User: The target is a RidA family protein from Chlorobiaceae: MSKKFDVKEQARDILEENLDMEAVIYLGRISEEMEQIFISNPDPSFADVQRIVNEYFTTDGRPAAFIEDWLRTADEHTRSRGLDETERPRAILSDLGVFRFMWFLKERGLTEEQINIVLTGAVQQATGQQGE
The starting binder is an antibody Fv: VH: EVQLQESGPSLVKPSQTLSLTCSVTGDSLSYFAWSWIRKFPGNKLEYMGYIWILDLTYYHPSLKSRISITRDTSKNQYYLQLNSVTTEDTATYYCARFPLGYWGQGTSVTVSS VL: DIVLTQSPATLSVTPGDSVSLSCRASQSVSNYLHWYQQKSHESPRLLIKYASTLESGIPSRFSGSGSGTDFTLSINSVETEDFGMYFCQQSNKGPLTFGGGTKLEIK

Backbone model:
């Protein structure tokens, strides 16, 4: 019988139903860019995070105040989760990747529920966590 | 300028679900995290939880079994649902942008028969 | 859970006095300690963030100091609009917690 709830299969179906080839290619670019960031920064410091996040949002035209608020939010989220100081920088970069995917999917007209299914499966698979 | 405004019922019966709405102007819900905080009679404050990117949520452990925070970014609104309320849930409820700074005016909720 | 203990519970002063309010954490919160003011029938207002950084728009008579477990909010020359409740809050570790508050009242 079919699985009762399989986030990866639901995510694939949503993507196939809603995205053309160009959009799929662009998601692949985001994925490749984030992978390269992690390869280049295997044990990132907070300074590495600041540089990477600033580069992204500055290219996206965001003011310094926005970037500071975003970084503060992401940092404090890692503390709410109880992550230690060795875990926090990488977690913030992961959140940047999630934000990039979420924003692109939203621009393509996916609903928040569809985006949540698509991206929650990827986060669960990568971290093994439920978002606490 | 970021502004937050709570709305919802001021009176809820025990065992029912408390449902509140926060309407946000001057900022997009998609960029930041958004929280609910409550103040009990006697001036005790409790950080109930927040919703972040991907609808990732953080809930106070004591509320985890009965709280839900959701959002609708097309309306720029986010919501609190608190199930199975008792008189101990009587409080003023605030919405606020996580982690600091921007608070709504608060809405008083009484749980009573 | 990190418990924040504020003292004194009530502080009665005359306008013009200088005062200090204490917040002690049960374990280190680094500098992730914030101070709020709440007047009757108003929402909390952020005064000091990250132990010592004055929030934009807050009068310079307010200042914060400390790190780790012991924190102080100072008000130099209290004004009549300063009376009300003061809360500390930590954001270093979940669950996020508030202190019990200090009531600043007119003598």
């Amino acid at each position: 019988m079919s699985k009762k709830f399989d986030v990866k299969e639901q995510a694939r179906d949503i993507l196939e139903e809603n995205l053309d080839m160009e959009a799929v290619i662009y998601l692949g670019r985001i994925s490749e860019e984030m992978e390269q960031i992690f390869i280049s920064n295997p044990d990132p410091s907070f300074a590495d995070v600041q540089r990477i996040v600033n580069e992204y949002f500055t290219t996206d035209g965001r003011p310094a105040a926005f970037i500071e608020d975003w970084l503060r939010t992401a940092d404090e989220h890692t503390r709410s989760r109880g992550l230690d100081e060795t875990e926090r920088p990488r977690a913030i970069l992961s959140d940047l990747g999630v934000f990039r995917f979420m924003w692109f999917l939203k621009e393509r007209g996916l609903t928040e529920e569809q985006i949540n299914i698509v991206l929650t499966g990827a986060v669960q698979q990568a971290t093994g966590q439920q978002g606490e | 300028e970021v502004q937050l405004q709570e709305s919802g019922p001021s009176l809820v019966k025990p065992s029912q679900t408390l449902s509140l709405t926060c309407s946000v102007t001057g900022d997009s819900l998609s960029y930041f995290a958004w929280s609910w905080i409550r103040k009990f009679p006697g001036n005790k404050l409790e950080y109930m939880g927040y919703i972040w990117i991907l609808d990732l949520t953080y809930y106070h452990p004591s509320l985890k079994s009965r709280i839900s925070i959701t959002r609708d970014t097309s309306k720029n609104q986010y919501y609190l649902q608190l199930n199975s309320v008792t008189t101990e849930d009587t409080a003023t409820y605030y919405c606020a942008r996580f982690p600091l700074g921007y608070w709504g005016q608060g809405t008083s909720v009484t749980v009573s028969s | 859970d990190i418990v924040l203990t504020q003292s004194p519970a009530t502080l009665s002063v005359t306008p013009g006095d200088s005062v200090s309010l204490s917040c002690r954490a049960s374990q280190s919160v680094s500098n992730y300690l914030h101070w709020y003011q709440q007047k009757s029938h108003e929402s909390p207002r952020l005064l000091i963030k990250y132990a010592s950084t004055l929030e934009s728009g807050i009068p310079s008579r307010f200042s914060g100091s400390g790190s780790g477990t012991d924190f102080t909010l100072s008000i130099n020359s209290v004004e009549t609009e300063d009376f009300g409740m003061y809360f500390c809050q930590q954001s270093n570790k979940g669950p996020l917690t508030f202190g019990g508050g200090t009531k600043l009242e007119i003598k």
Where do they meet?

Model: On a mostly helical surface. The heavy chain covers a hydrophobic patch around F66, V98, F99 and M102, and both chains reach a polar stretch from D69 to S80. Binder residues carry H: or L: and are numbered sequentially along each chain; target residues have no prefix. Every structure and binding outcome here is computed, not measured.

User: Quick sanity check on H:Y50Q: gain, loss, or wash?

Model: A large predicted loss. In CDR-H2, H:Y50 lies against H77 and S80 and hydrogen-bonds to both. Glutamine yields no reliable pose, perhaps because it lacks the ring's reach and rigidity.

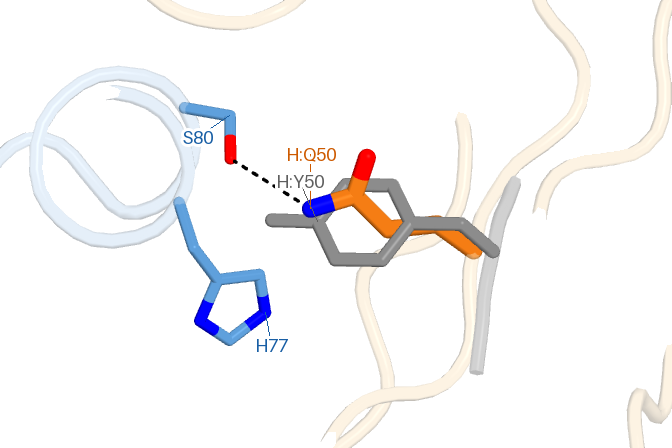
H:Y50Q beside H77 and S80, with the old side chain gray, the new one orange and target residues blue. The close-ups each come from a single predicted structure, whose polar contacts are dashed; the text follows the consensus of the predictions, so the two can differ.

User: Say whether H:R97N raises binding.

Model: It does, in the prediction, and this becomes the best design so far. The contacts don't explain why: CDR-H3 gives up its salt bridge to D69, asparagine finds no lasting partner, and packing on W70 and V98 is lost elsewhere.

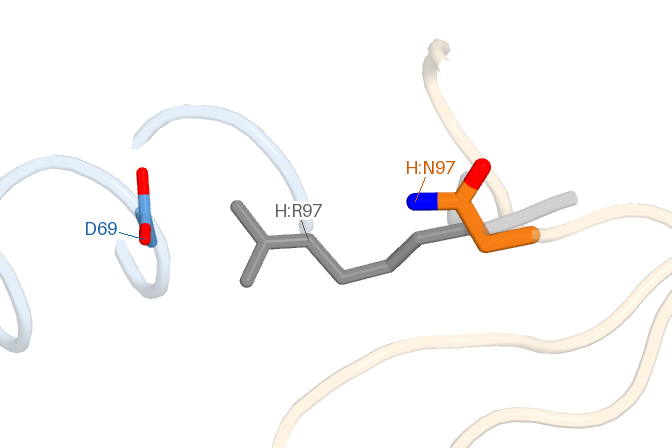
H:R97N near D69.

User: How would you describe the impact of H:Y31F, H:Y50F and L:L96I on binding?

Model: Negligible, most likely, so they are not kept. The modelled pose changes, though. H:F31 leaves F66 and F99, H:F50 trades H77 and S80 for M21 and V24, and L:I96 meets I25. This says little about their fit at the original site.

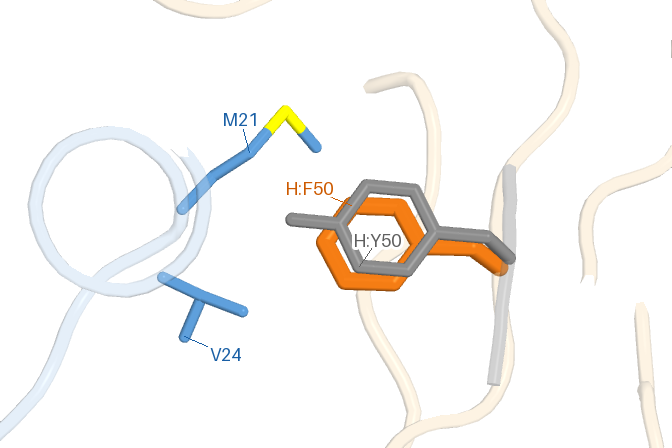
H:Y50F with M21 and V24, the earlier binder overlaid on the variant's pose.

User: Is H:S28Y a gain, a loss, or a wash?

Model: A large predicted loss. Neither side chain at this CDR-H1 position touches the target consistently, and H:I53 even regains V98, so the contacts leave the drop unexplained.

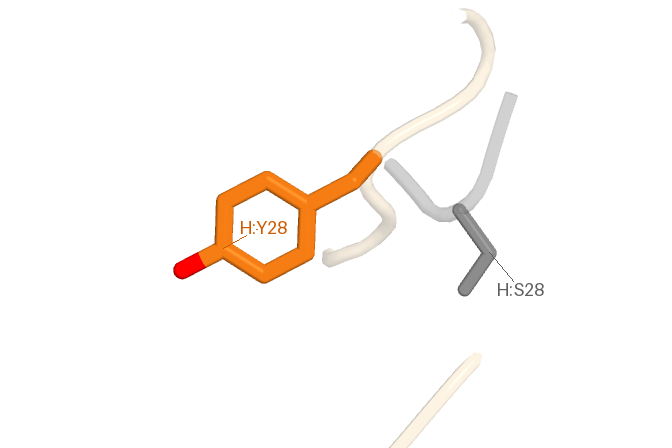
H:S28Y, with no target residue near enough to draw.

User: Say whether H:Y31F, H:I53L and H:F98L raise binding.

Model: They don't; predicted binding falls sharply. H:F31 adds W103 and H:L53 swaps F99 for V98, but H:L98 only grazes T73 and E76, where phenylalanine packs against both and H77. The pose shifts, costing the H:Y50 hydrogen bond to S80 and packing on W70 and I115. Losing the CDR-H3 ring may matter, but its effect isn't isolated.

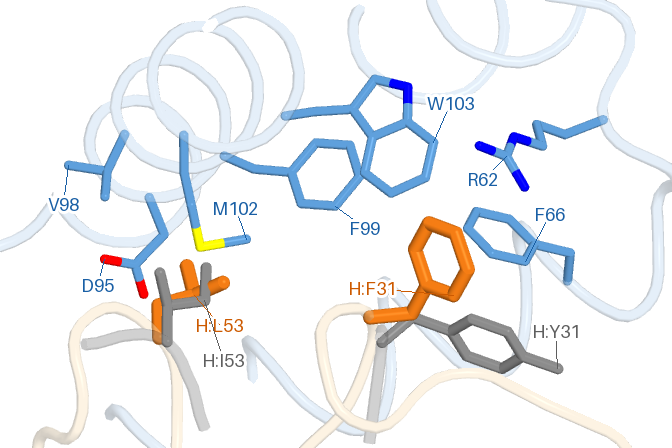
H:Y31F and H:I53L among F66, V98, F99, M102 and W103.

User: What impact do H:I53L, L:Y50F and L:K93E have?

Model: Strongly negative, most likely, with no dependable pose. In the best design so far, H:I53 rests on F99 and M102, L:Y50 hydrogen-bonds to E76, and L:K93 brushes R79. Removing the hydroxyl that serves E76 is one plausible cause among the three.

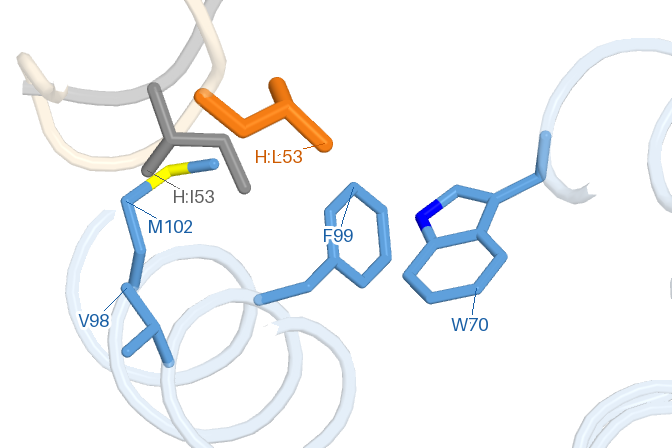
H:I53L with W70, V98, F99 and M102, the variant overlaid on the earlier pose.

User: Quick check on H:S30W, H:Y50F and L:L96R: gain, loss, or wash?

Model: A large predicted loss, and the model cannot settle on a pose. The substitutions remove the side chains that hydrogen-bond to K106 (H:S30) and to H77 and S80 (H:Y50), and put a long, charged one near S80. Any of them could be responsible.

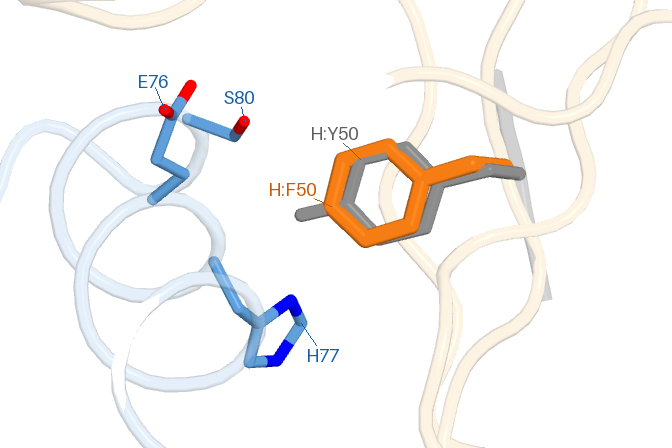
H:Y50F with E76, H77 and S80, the variant overlaid on the earlier pose.

User: Say whether H:W52Y, H:I53M and H:N97R raise binding.

Model: They do, by prediction, giving a new best design so far. H:Y52 gives up tryptophan's contacts with W70 and A74, but meets H77 and hydrogen-bonds to D95. Flexible H:M53 spreads over D95, V98 and F99, where isoleucine touches F99 and M102. H:R97 restores the D69 salt bridge.

A hydroxyl and a positive charge suit those two aspartates, but the credit belongs to the set, especially since removing the same arginine also helps in the earlier design.

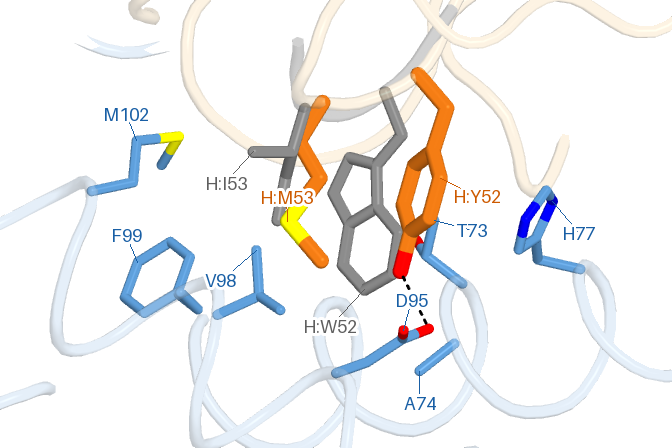
H:W52Y and H:I53M among T73, H77, D95, V98, F99 and M102.

User: How would you describe the impact of H:L54I, H:P99T and L:G94N?

Model: Very negative, most likely. H:I54 keeps L119 but loses V98. H:T99 hydrogen-bonds to E76 but drops proline's packing on R72 and T73. L:N94 replaces a backbone hydrogen bond to R79 with bonds to S80, while H:Y50 and H:Y58 stop packing there. The new hydrogen bonds apparently don't repay the lost fit.

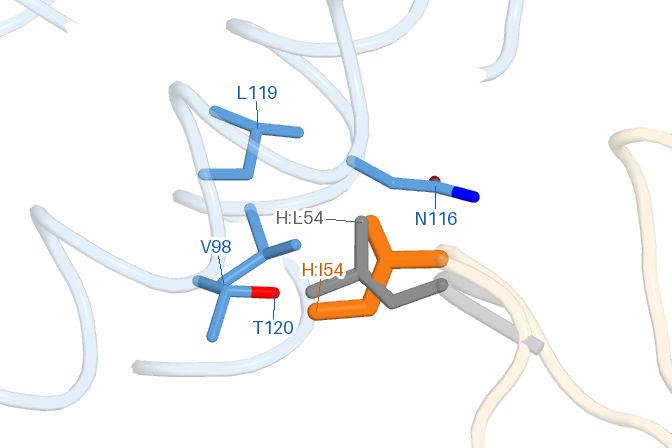
H:L54I near V98, N116, L119 and T120.

User: Gain, loss, or wash for H:Y50F, H:F98W and L:Y50D?

Model: A large predicted loss, without a credible pose. Both tyrosines lose their hydrogen-bonding hydroxyls, tryptophan adds bulk where H:F98 fits against T73 and E76, and aspartate puts a negative charge where L:Y50 bonds to E76. Crowding and repulsion are both plausible, but cannot be separated.

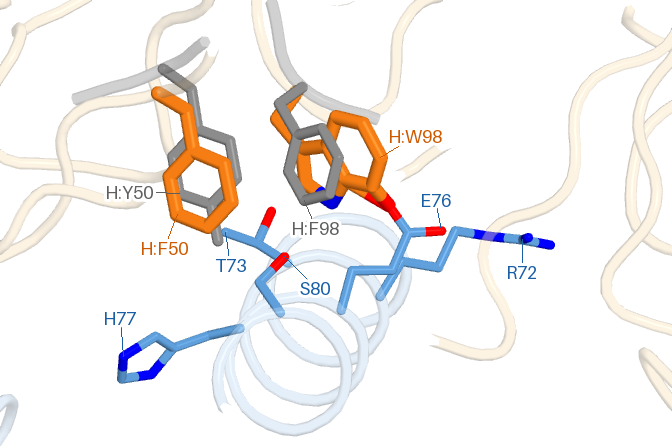
H:F98W and H:Y50F with R72, T73, E76, H77 and S80.

User: Say whether L:Y32E raises binding.

Model: It doesn't; predicted binding is about flat, and it is not kept. In CDR-L1, L:Y32 hydrogen-bonds to D75 and R79 and packs on E76. With glutamate the antibody docks differently, and the residue merely skims I25. The acidic D75 and E76 may disfavor it in the original pose.

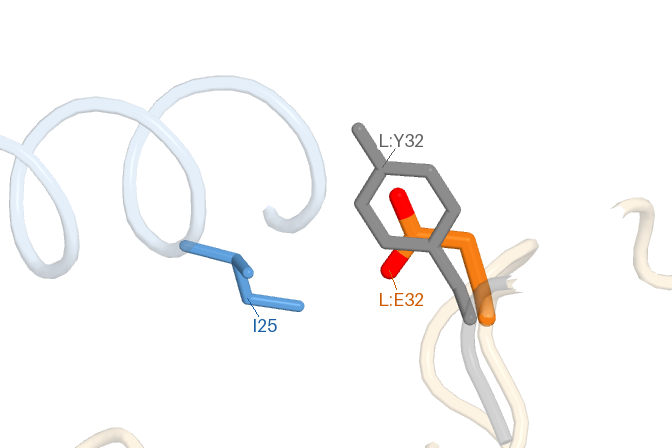
L:Y32E near I25, the earlier binder overlaid on the variant's pose.

User: And the impact of H:P99W?

Model: Strongly negative, most likely. H:P99 in CDR-H3 nestles against R72, T73 and E76, whereas tryptophan gives no convincing pose. Proline's compact ring may both fit this helix and hold the loop's shape.

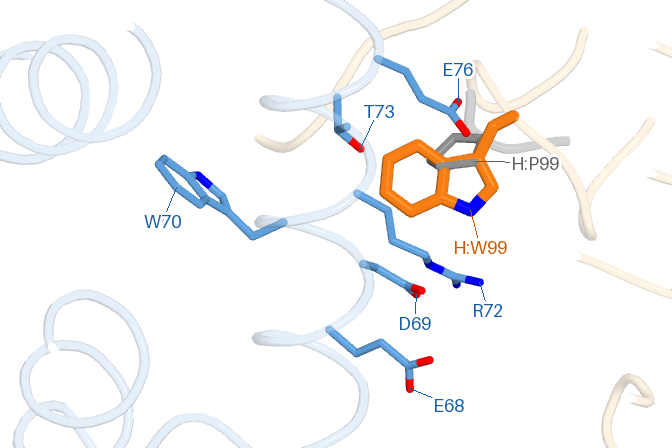
H:P99W with D69, R72, T73 and E76.

User: Quick sanity check on H:Y31M: gain, loss, or wash?

Model: A predicted gain, making this the best design so far. Methionine in CDR-H1 touches the same F66, F99 and W103 as tyrosine, and neighboring H:S30 picks up M102. A flexible, nonpolar chain may settle more comfortably among those aromatic rings.

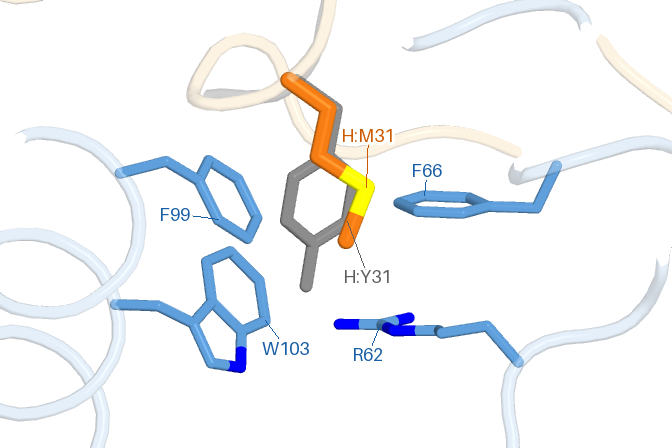
H:Y31M with R62, F66, F99 and W103.

User: Say whether H:P99L raises binding.

Model: It doesn't; it lowers predicted binding. Proline sits against R72, while leucine lands on R29 in a different pose. As with threonine and tryptophan, losing proline's shape or rigidity may be the problem.

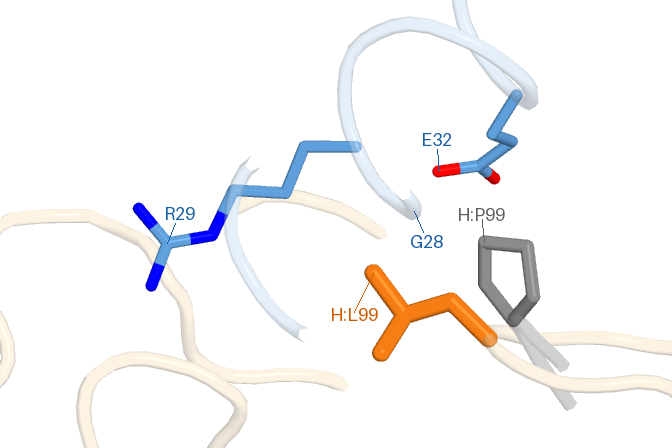
H:P99L with G28, R29 and E32, the earlier binder overlaid on the variant's pose.

User: How would you describe the impact of H:L54K on binding?

Model: Negative, most likely. H:L54 in CDR-H2 spans V98 and L119. Lysine keeps only V98, and H:S30 loses M102. This nonpolar spot seems to suit leucine, since isoleucine also reaches just one of the pair.

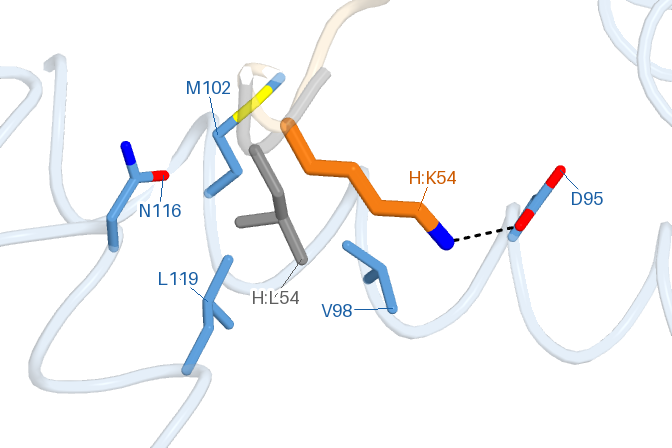
H:L54K among D95, V98, M102, N116 and L119.

User: Which design is best overall, and what does this target want?

Model: The best carries H:Y31M, H:W52Y and H:I53M, with H:R97 as at the start: VH: EVQLQESGPSLVKPSQTLSLTCSVTGDSLSMFAWSWIRKFPGNKLEYMGYIYMLDLTYYHPSLKSRISITRDTSKNQYYLQLNSVTTEDTATYYCARFPLGYWGQGTSVTVSS VL: DIVLTQSPATLSVTPGDSVSLSCRASQSVSNYLHWYQQKSHESPRLLIKYASTLESGIPSRFSGSGSGTDFTLSINSVETEDFGMYFCQQSNKGPLTFGGGTKLEIK

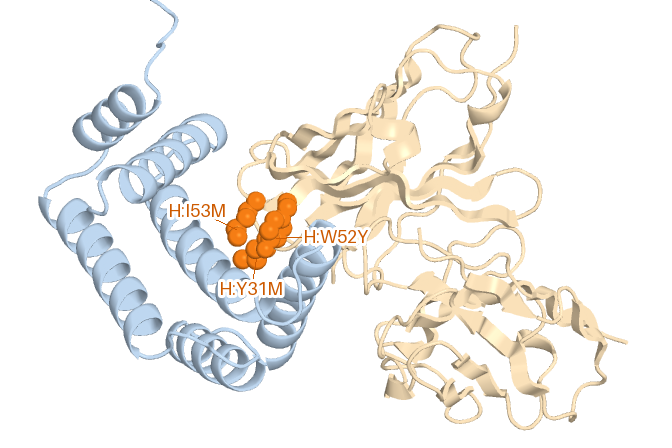
The final complex, with the target pale blue, the binder pale orange and side chains that differ from the start as orange spheres.

It is predicted to bind far better than the starting design, with moderate confidence in its interface.

On the hydrophobic patch, the predictions favor methionine at H:31 against F66, F99 and W103, and leucine at H:54 across V98 and L119. They also favor H:M53 on V98, F99 and M102 and H:Y52 bonding to D95, though only as part of a set.

Along the polar stretch, they favor tyrosines that both pack and hydrogen-bond: H:Y50 with H77 and S80, L:Y50 with E76, and L:Y32 with D75 and R79. H:F98 and compact H:P99 cover R72, T73 and E76. The D69 salt bridge from H:R97 appears optional.

They argue against replacing H:Y50 or H:P99, putting tyrosine at H:28 or lysine at H:54, and trading close packing for extra hydrogen bonds.